# Minibinder interface with a Staphylococcus aureus tetratricopeptide repeat protein

Target sequence: NIYNKLIRDDMTSGNYDNAQNIVKQTINKNYADDQTYYLSGMIMATINSKSEGMTEWERGLRMFPKSGLLNFELAIANRSLNDDEKALKYVRKALNTDPKNTDYINLEKELTKSNESKNK

Starting binder sequence: MLEKLYRLADEFKALDARFDAASPEDKPALRREIIAKFRELAPEFYKIMLAYEDGDGDSERSRNIDSDEYLYIRTLRLEFFFLYEKYQREARR

This is the structural model for those sequences.
């Protein structure tokens, strides 16, 4: 998706206002996909707030419930909030979509080891 | 490659640590410095993360960082978003 490429270029250059304008255009034209919402949430977390970023990722997941990308991001976000139970649920949804994804497998392993440590 | 990211991250943390101990007179200038530092830091996270993610099917899968490092970088980014949030939230009125 060419719009997502332009958004990424702006994000890596620090041009967040322009990146956000392109996100709005992409959504308004119905070209948004799960990567669009992933990027939008990161932009919002950078220039608005972490809470608005998380809300944007959750909105994206309602539109694309099987997105490995959005489920993985919310897994990491919930682990950072010390909610390993939610984090595990999210990463397992990502694994349902892409069972061989090394990054998802690694996160699930970390969360499983962390739960064992917390139990004892 | 990761050197710039970690240097900026350390600088941000040092400024953050100084903020709580700073006098009321110094806090506004320090807050502005922290915001500017974060705006310098965030693109460095995105350069690393998005390059890794863009490498799907790429012959360069063995370069720069592996899956464990990628997960660490993504986690660290969120920790800095959490730290930064206190400087974006202003008391209203």
């Amino acid at each position: 998706n060419i719009y997502n490429k332009l958004i990424r270029d702006d994000m890596t250059s620090g041009n967040y206002d322009n990146a956000q304008n392109i996100v709005k255009q992409t959504i308004n034209k119905n070209y948004a996909d799960d990567q669009t919402y992933y990027l939008s949430g990161m932009i919002m977390a950078t220039i608005n707030s972490k809470s608005e970023g998380m809300t944007e990722w959750e909105r994206g997941l309602r539109m694309f419930p099987k997105s490995g990308l959005l489920n993985f991001e919310l897994a990491i976000a919930n682990r950072s909030l010390n909610d390993d139970e939610k984090a595990l649920k999210y990463v397992r949804k990502a694994l349902n979509t892409d069972p061989k994804n090394t990054d998802y497998i690694n996160l699930e392993k970390e969360l499983t080891k962390s739960n064992e440590s917390k139990n004892k | 490659m990761l050197e710039k990211l970690y240097r900026l991250a350390d600088e941000f943390k040092a400024l953050d640590a100084r903020f709580d101990a700073a006098s009321p007179e110094d806090k506004p200038a320090l807050r502005r410095e922290i915001i500017a530092k974060f705006r310098e830091l965030a693109p460095e996270f995105y350069k690393i993360m998005l390059a890794y993610e863009d490498g799907d099917g790429d012959s360069e899968r063995s370069r720069n960082i592996d899956s464990d490092e990628y997960l660490y970088i993504r986690t660290l980014r969120l920790e800095f978003f959490f730290l930064y949030e206190k400087y974006q939230r202003e008391a209203r009125r």

The target is a tetratricopeptide repeat protein from Staphylococcus aureus, and the site is mostly helical. Helix 2 of the 93-residue binder lies against target R8, M11, T12, Y16, Y38 and M42. Helix 3 runs from target D103, L107 and E110, across F72, E73 and I76, to A45 and K50.

All structures and binding changes here are computed by a model that evaluates predicted interfaces, and none is measured. Each candidate is an edit of the parent sequence, meaning the best design so far, and is compared with it.

## Helix 3 along the target's C-terminal helices

With L71H, the predicted affinity of the binder for the target falls. Binder L71 rests against target I76, L107 and E110, whereas histidine only grazes F72, R79 and E110. The polar ring probably suits this largely hydrophobic patch less well.

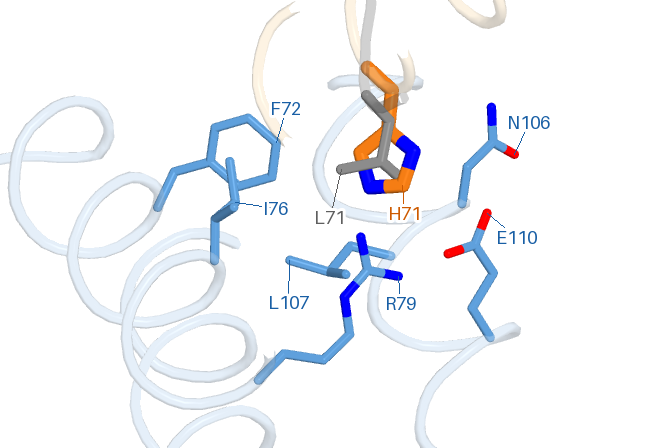
L71H beside target I76, L107 and E110, with the old side chain in gray, the new one in orange and target residues in blue. The close-ups each come from a single predicted structure, whose polar contacts are dashed; the text follows the consensus of the predictions, so the two can differ.

In this model, S67P appears to leave the binder worse at binding the target. Binder S67 hydrogen-bonds to target D103 and N106. Proline has no hydroxyl and only brushes D103, and neighbouring binder D68 also loses its bond to target N106. The missing polar contacts are a likely cause.

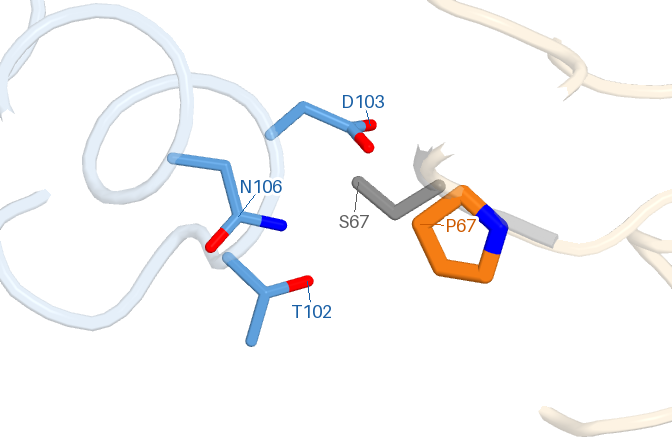
S67P with target T102, D103 and N106.

As far as predicted binding goes, R77D is strongly detrimental. Binder R77 forms a salt bridge with target E73, while aspartate finds no lasting contact. The shorter, oppositely charged side chain gives up the bridge and may also be repelled by the glutamate.

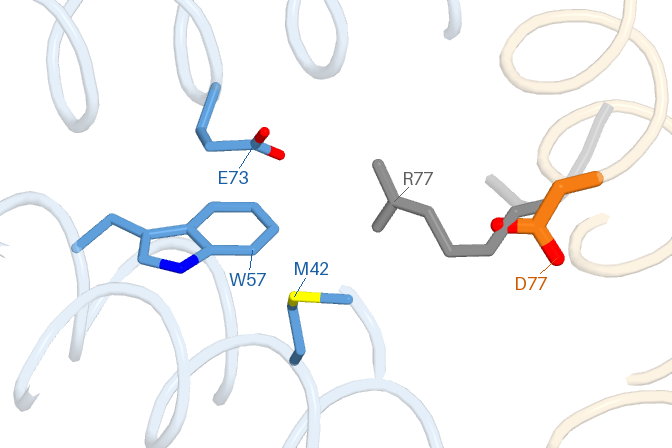
R77D with target M42, W57 and E73.

## Helix 2 along the target's N-terminal helices

The K47S candidate has computed binding on par with that of the parent sequence. Binder K47 leans on target T12, which serine hardly reaches, so this contact seems to contribute little. The edit is not carried forward.

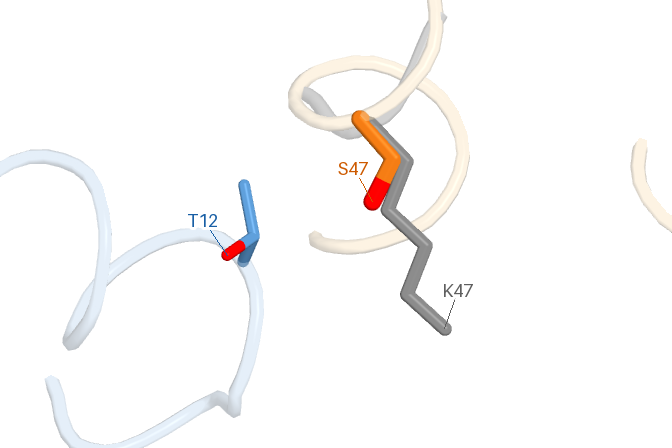
K47S beside target T12.

With Y46T, modelled affinity drops. Binder Y46 nestles against target M11, Y16 and M42 and hydrogen-bonds to target T46 and the M42 backbone. Threonine still touches M11 and makes a hydrogen bond to Y16, but it appears too short to replace the ring and its distant hydroxyl.

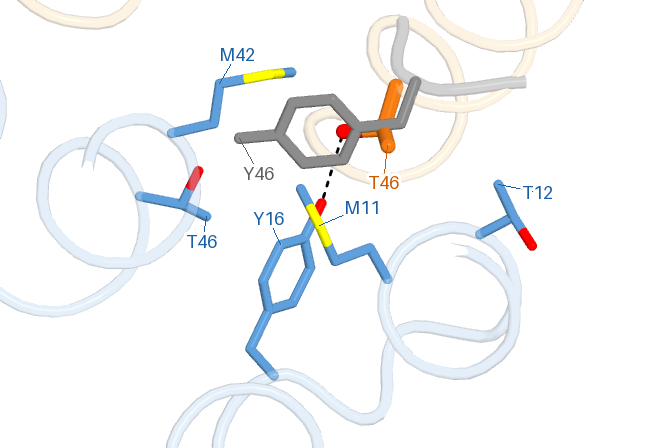
Binder edit Y46T with target M11, Y16, M42 and T46.

In the model, E53Y makes for a poorer binder. Binder E53 touches target Y38 and hydrogen-bonds to it. Tyrosine spreads over target R8, Q35, Y38 and L69 without that bond, and binder Y52 loses its hold on target D103. The broader contact apparently fails to repay these losses.

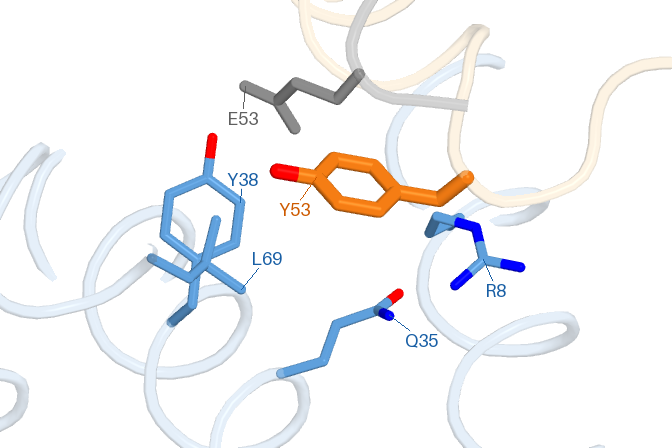
E53Y with target R8, Q35, Y38 and L69, the old binder overlaid on the new pose.

## The C-terminal end of helix 3

For predicted binding, F81V is neutral. Binder F81 contacts target A45, and valine keeps that contact while also meeting target K50. A smaller hydrophobic side chain seems sufficient here.

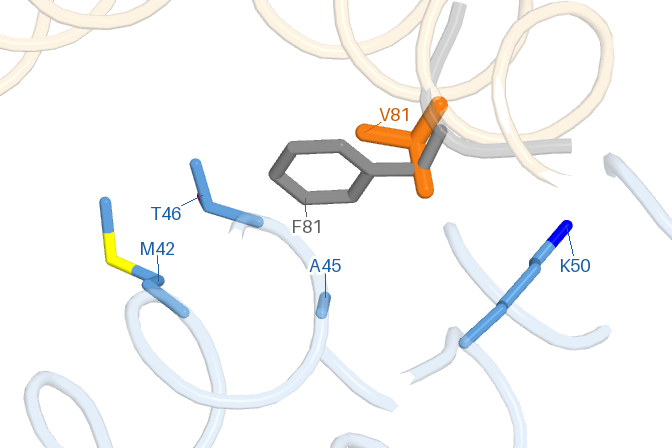
F81V with target M42, A45, T46 and K50.

The modelled binding of the F82V candidate is about level with that of the parent sequence. Binder F82 covers target K50, S80 and L81, and valine retains only K50, which suggests that the ring's extra reach is dispensable. Neither valine edit is kept.

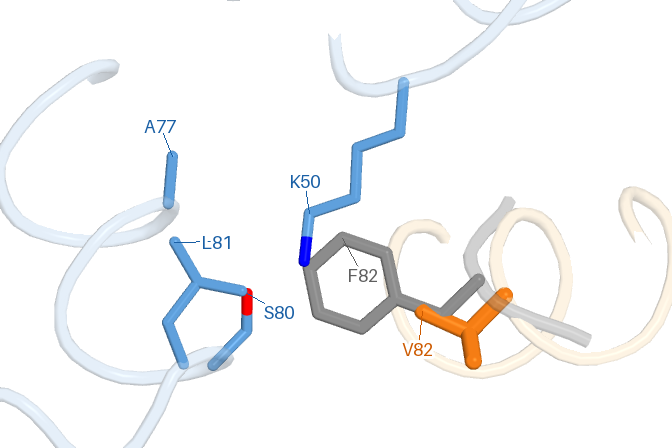
F82V with target K50, S80 and L81.

## The target-facing sides of helices 2 and 3

With Y46R, predicted affinity falls sharply. Arginine leaves the tyrosine's seat at target M11, Y16 and M42, forming instead a salt bridge with target D9 and a hydrogen bond to T12. Binder F38 also parts from target T46. Together with Y46T, this suggests that new polar contacts are a poor substitute for the tyrosine's fit.

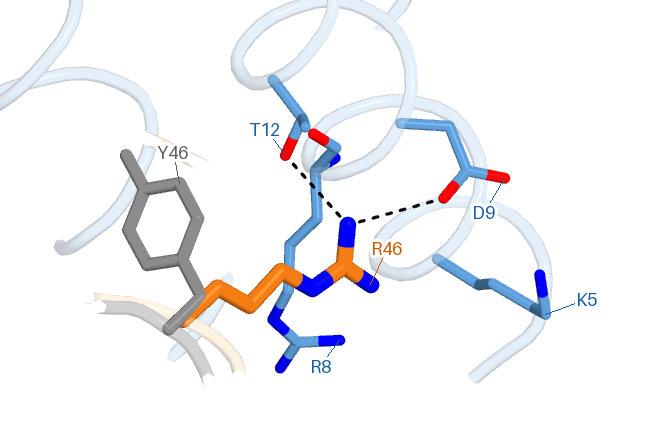
Y46R with target K5, R8, D9 and T12, the old binder overlaid on the new pose.

In this model, Y70F appears to weaken binding. Binder Y70, on helix 3, lies against target D103. Phenylalanine preserves that contact and adds target F72. The hydroxyl may matter, but the contacts do not explain the result.

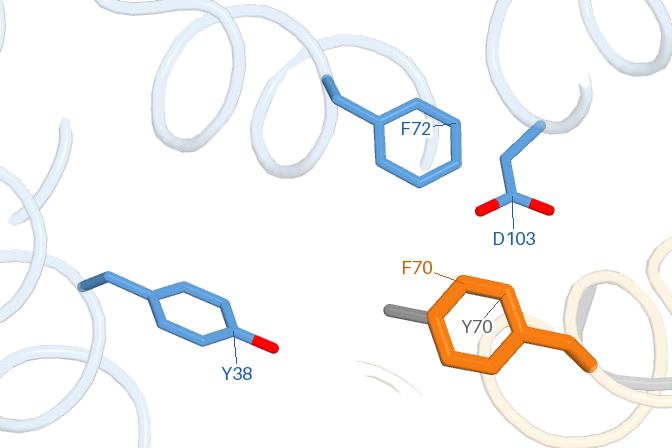
Y70F with target Y38, F72 and D103.

In terms of computed binding, L71E is highly detrimental. Glutamate trades the leucine's hydrophobic contacts with target I76 and L107 for a salt bridge to R79, and it sits near the like charge of target E110. Binder R74 also loses target Y38. Repulsion and lost packing plausibly outweigh the bridge.

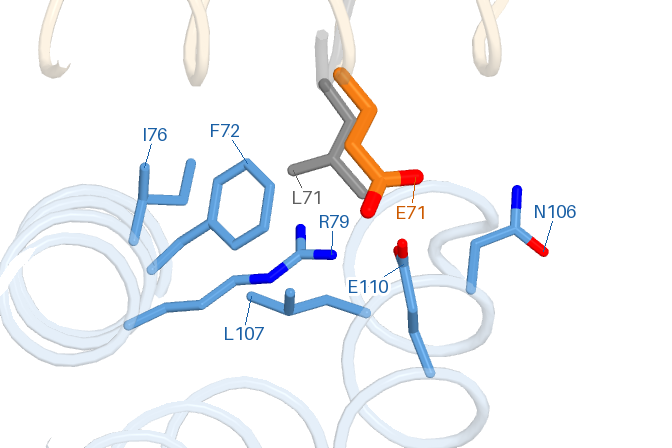
L71E with target I76, R79, L107 and E110.

The L50F candidate is predicted to bind more strongly than the parent sequence. On helix 2, binder L50 reaches only target R8, while phenylalanine also meets M11, T12, L39 and M42. The larger ring probably fills a mostly hydrophobic hollow. A salt bridge from binder D54 to target R8 appears too, but it also arises in several poorer candidates and is unlikely to explain the gain alone. L50F joins the parent sequence.

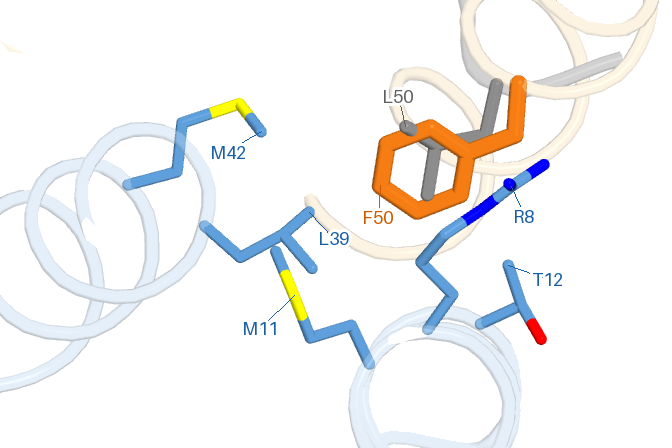
L50F with target R8, M11, T12, L39 and M42.

With L78S, modelled affinity stays about where it was. In the new parent sequence, L78 on helix 3 touches target W57, I76 and A77. Serine instead hydrogen-bonds to target S80, which may offset the lost packing. Leucine is retained.

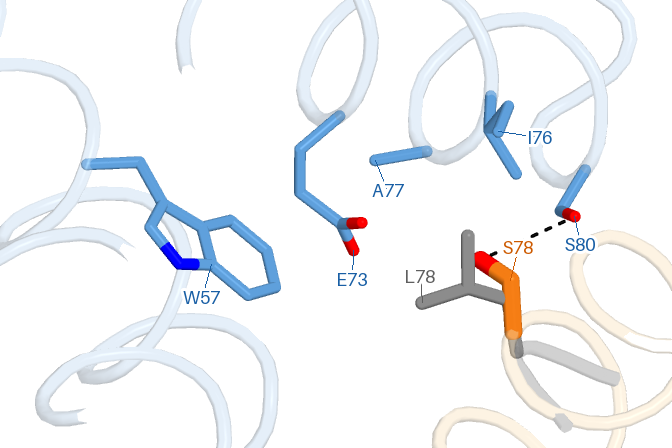
L78S with target W57, I76, A77 and S80.

In the model, L71I leaves binding no better or worse. Binder L71 contacts target I76 and L107, and isoleucine shifts toward D103 and N106 while keeping L107. Unlike histidine and glutamate, it remains aliphatic, which may be why it is tolerated. The parent sequence is unchanged.

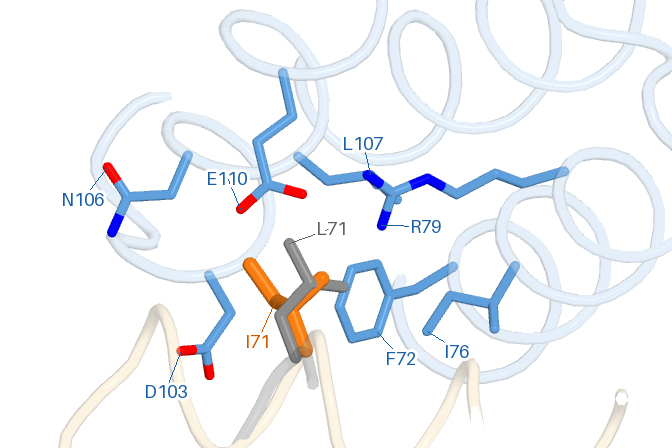
L71I with target I76, D103, N106 and L107.

As far as predicted binding goes, F50D is detrimental. Aspartate pairs with target R8, but binder D54 loses its own bridge to that arginine, and the ring's contacts with target M11, T12, L39 and M42 disappear. Hydrophobic bulk seems more useful here than charge pairing.

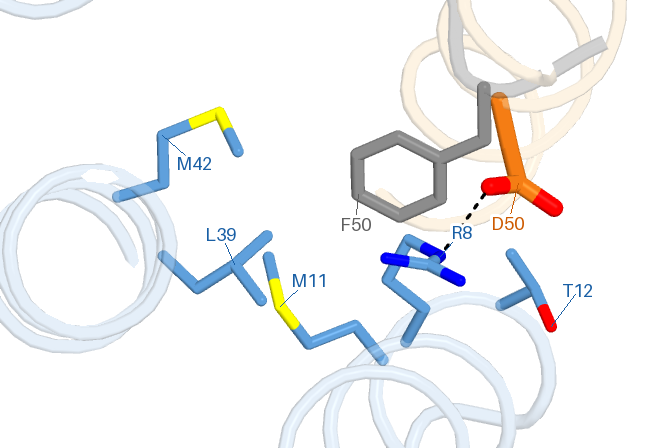
F50D with target R8, M11, T12, L39 and M42.

Computed binding for the R77Y candidate is weaker than for the parent sequence. Tyrosine touches target M42, as binder R77 now does, but cannot form the salt bridge with target E73. Both replacements at this position lose that bridge, which points to a role for the positive charge.

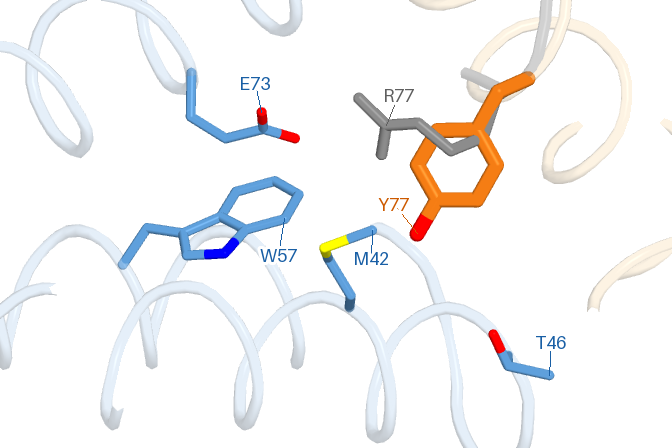
R77Y with target M42, T46, W57 and E73.

## Helix 2 beside target Y16

With P43A, the predicted affinity of the binder rises. Binder P43 sits against target T12 and Y16. Alanine keeps the T12 contact and hydrogen-bonds to Y16 through its backbone, while binder R39 gains both packing and a backbone hydrogen bond with the same tyrosine. Removing a proline from within the helix may let this stretch settle against the target. P43A is carried forward alongside L50F.

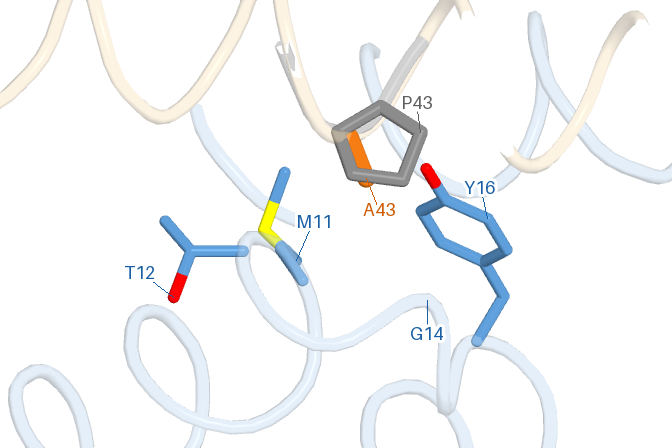
P43A with target M11, T12, G14 and Y16.

In this model, A42L appears to make little difference to binding. Binder A42 only skims target Y16 and T46. Leucine makes firmer contact with target T46, to no evident benefit, so alanine stays.

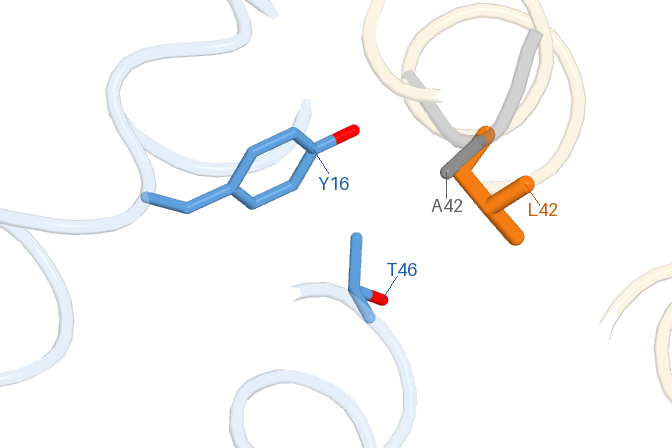
A42L with target Y16 and T46.

## The whole interface

The best design overall is L50F/P43A. It is predicted to bind better than the starting design, and its interface is modelled with confidence.

Final binder sequence: MLEKLYRLADEFKALDARFDAASPEDKPALRREIIAKFRELAAEFYKIMFAYEDGDGDSERSRNIDSDEYLYIRTLRLEFFFLYEKYQREARR

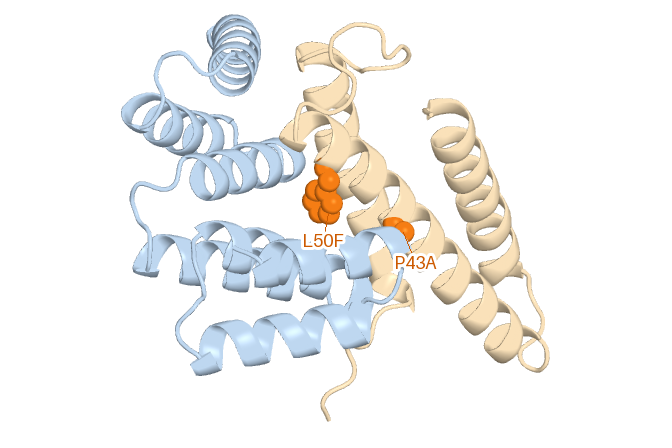
The final complex, with the target in pale blue, the binder in pale orange and the side chains changed by L50F/P43A as orange spheres.

On binder helix 2, the predictions favor aromatic side chains against the surface around target M11 and M42: tyrosine at 46, for both its ring and its hydrogen bonds, and phenylalanine at 50. They prefer alanine to proline at 43, next to target Y16, and glutamate to tyrosine at 53, facing target Y38.

On binder helix 3, they favor a hydrogen-bonding serine at 67, tyrosine over phenylalanine at 70, an aliphatic leucine or isoleucine at 71, and arginine at 77 opposite target E73. Binder positions 42, 47, 78, 81 and 82 each tolerate the one replacement tried.

The edits most worth avoiding, by these predictions, are an acid at binder position 71 or 77, each near a target glutamate, and arginine at 46. Where a new salt bridge comes at the cost of hydrophobic packing, as at binder positions 46, 50 and 71, the predictions favor keeping the packing.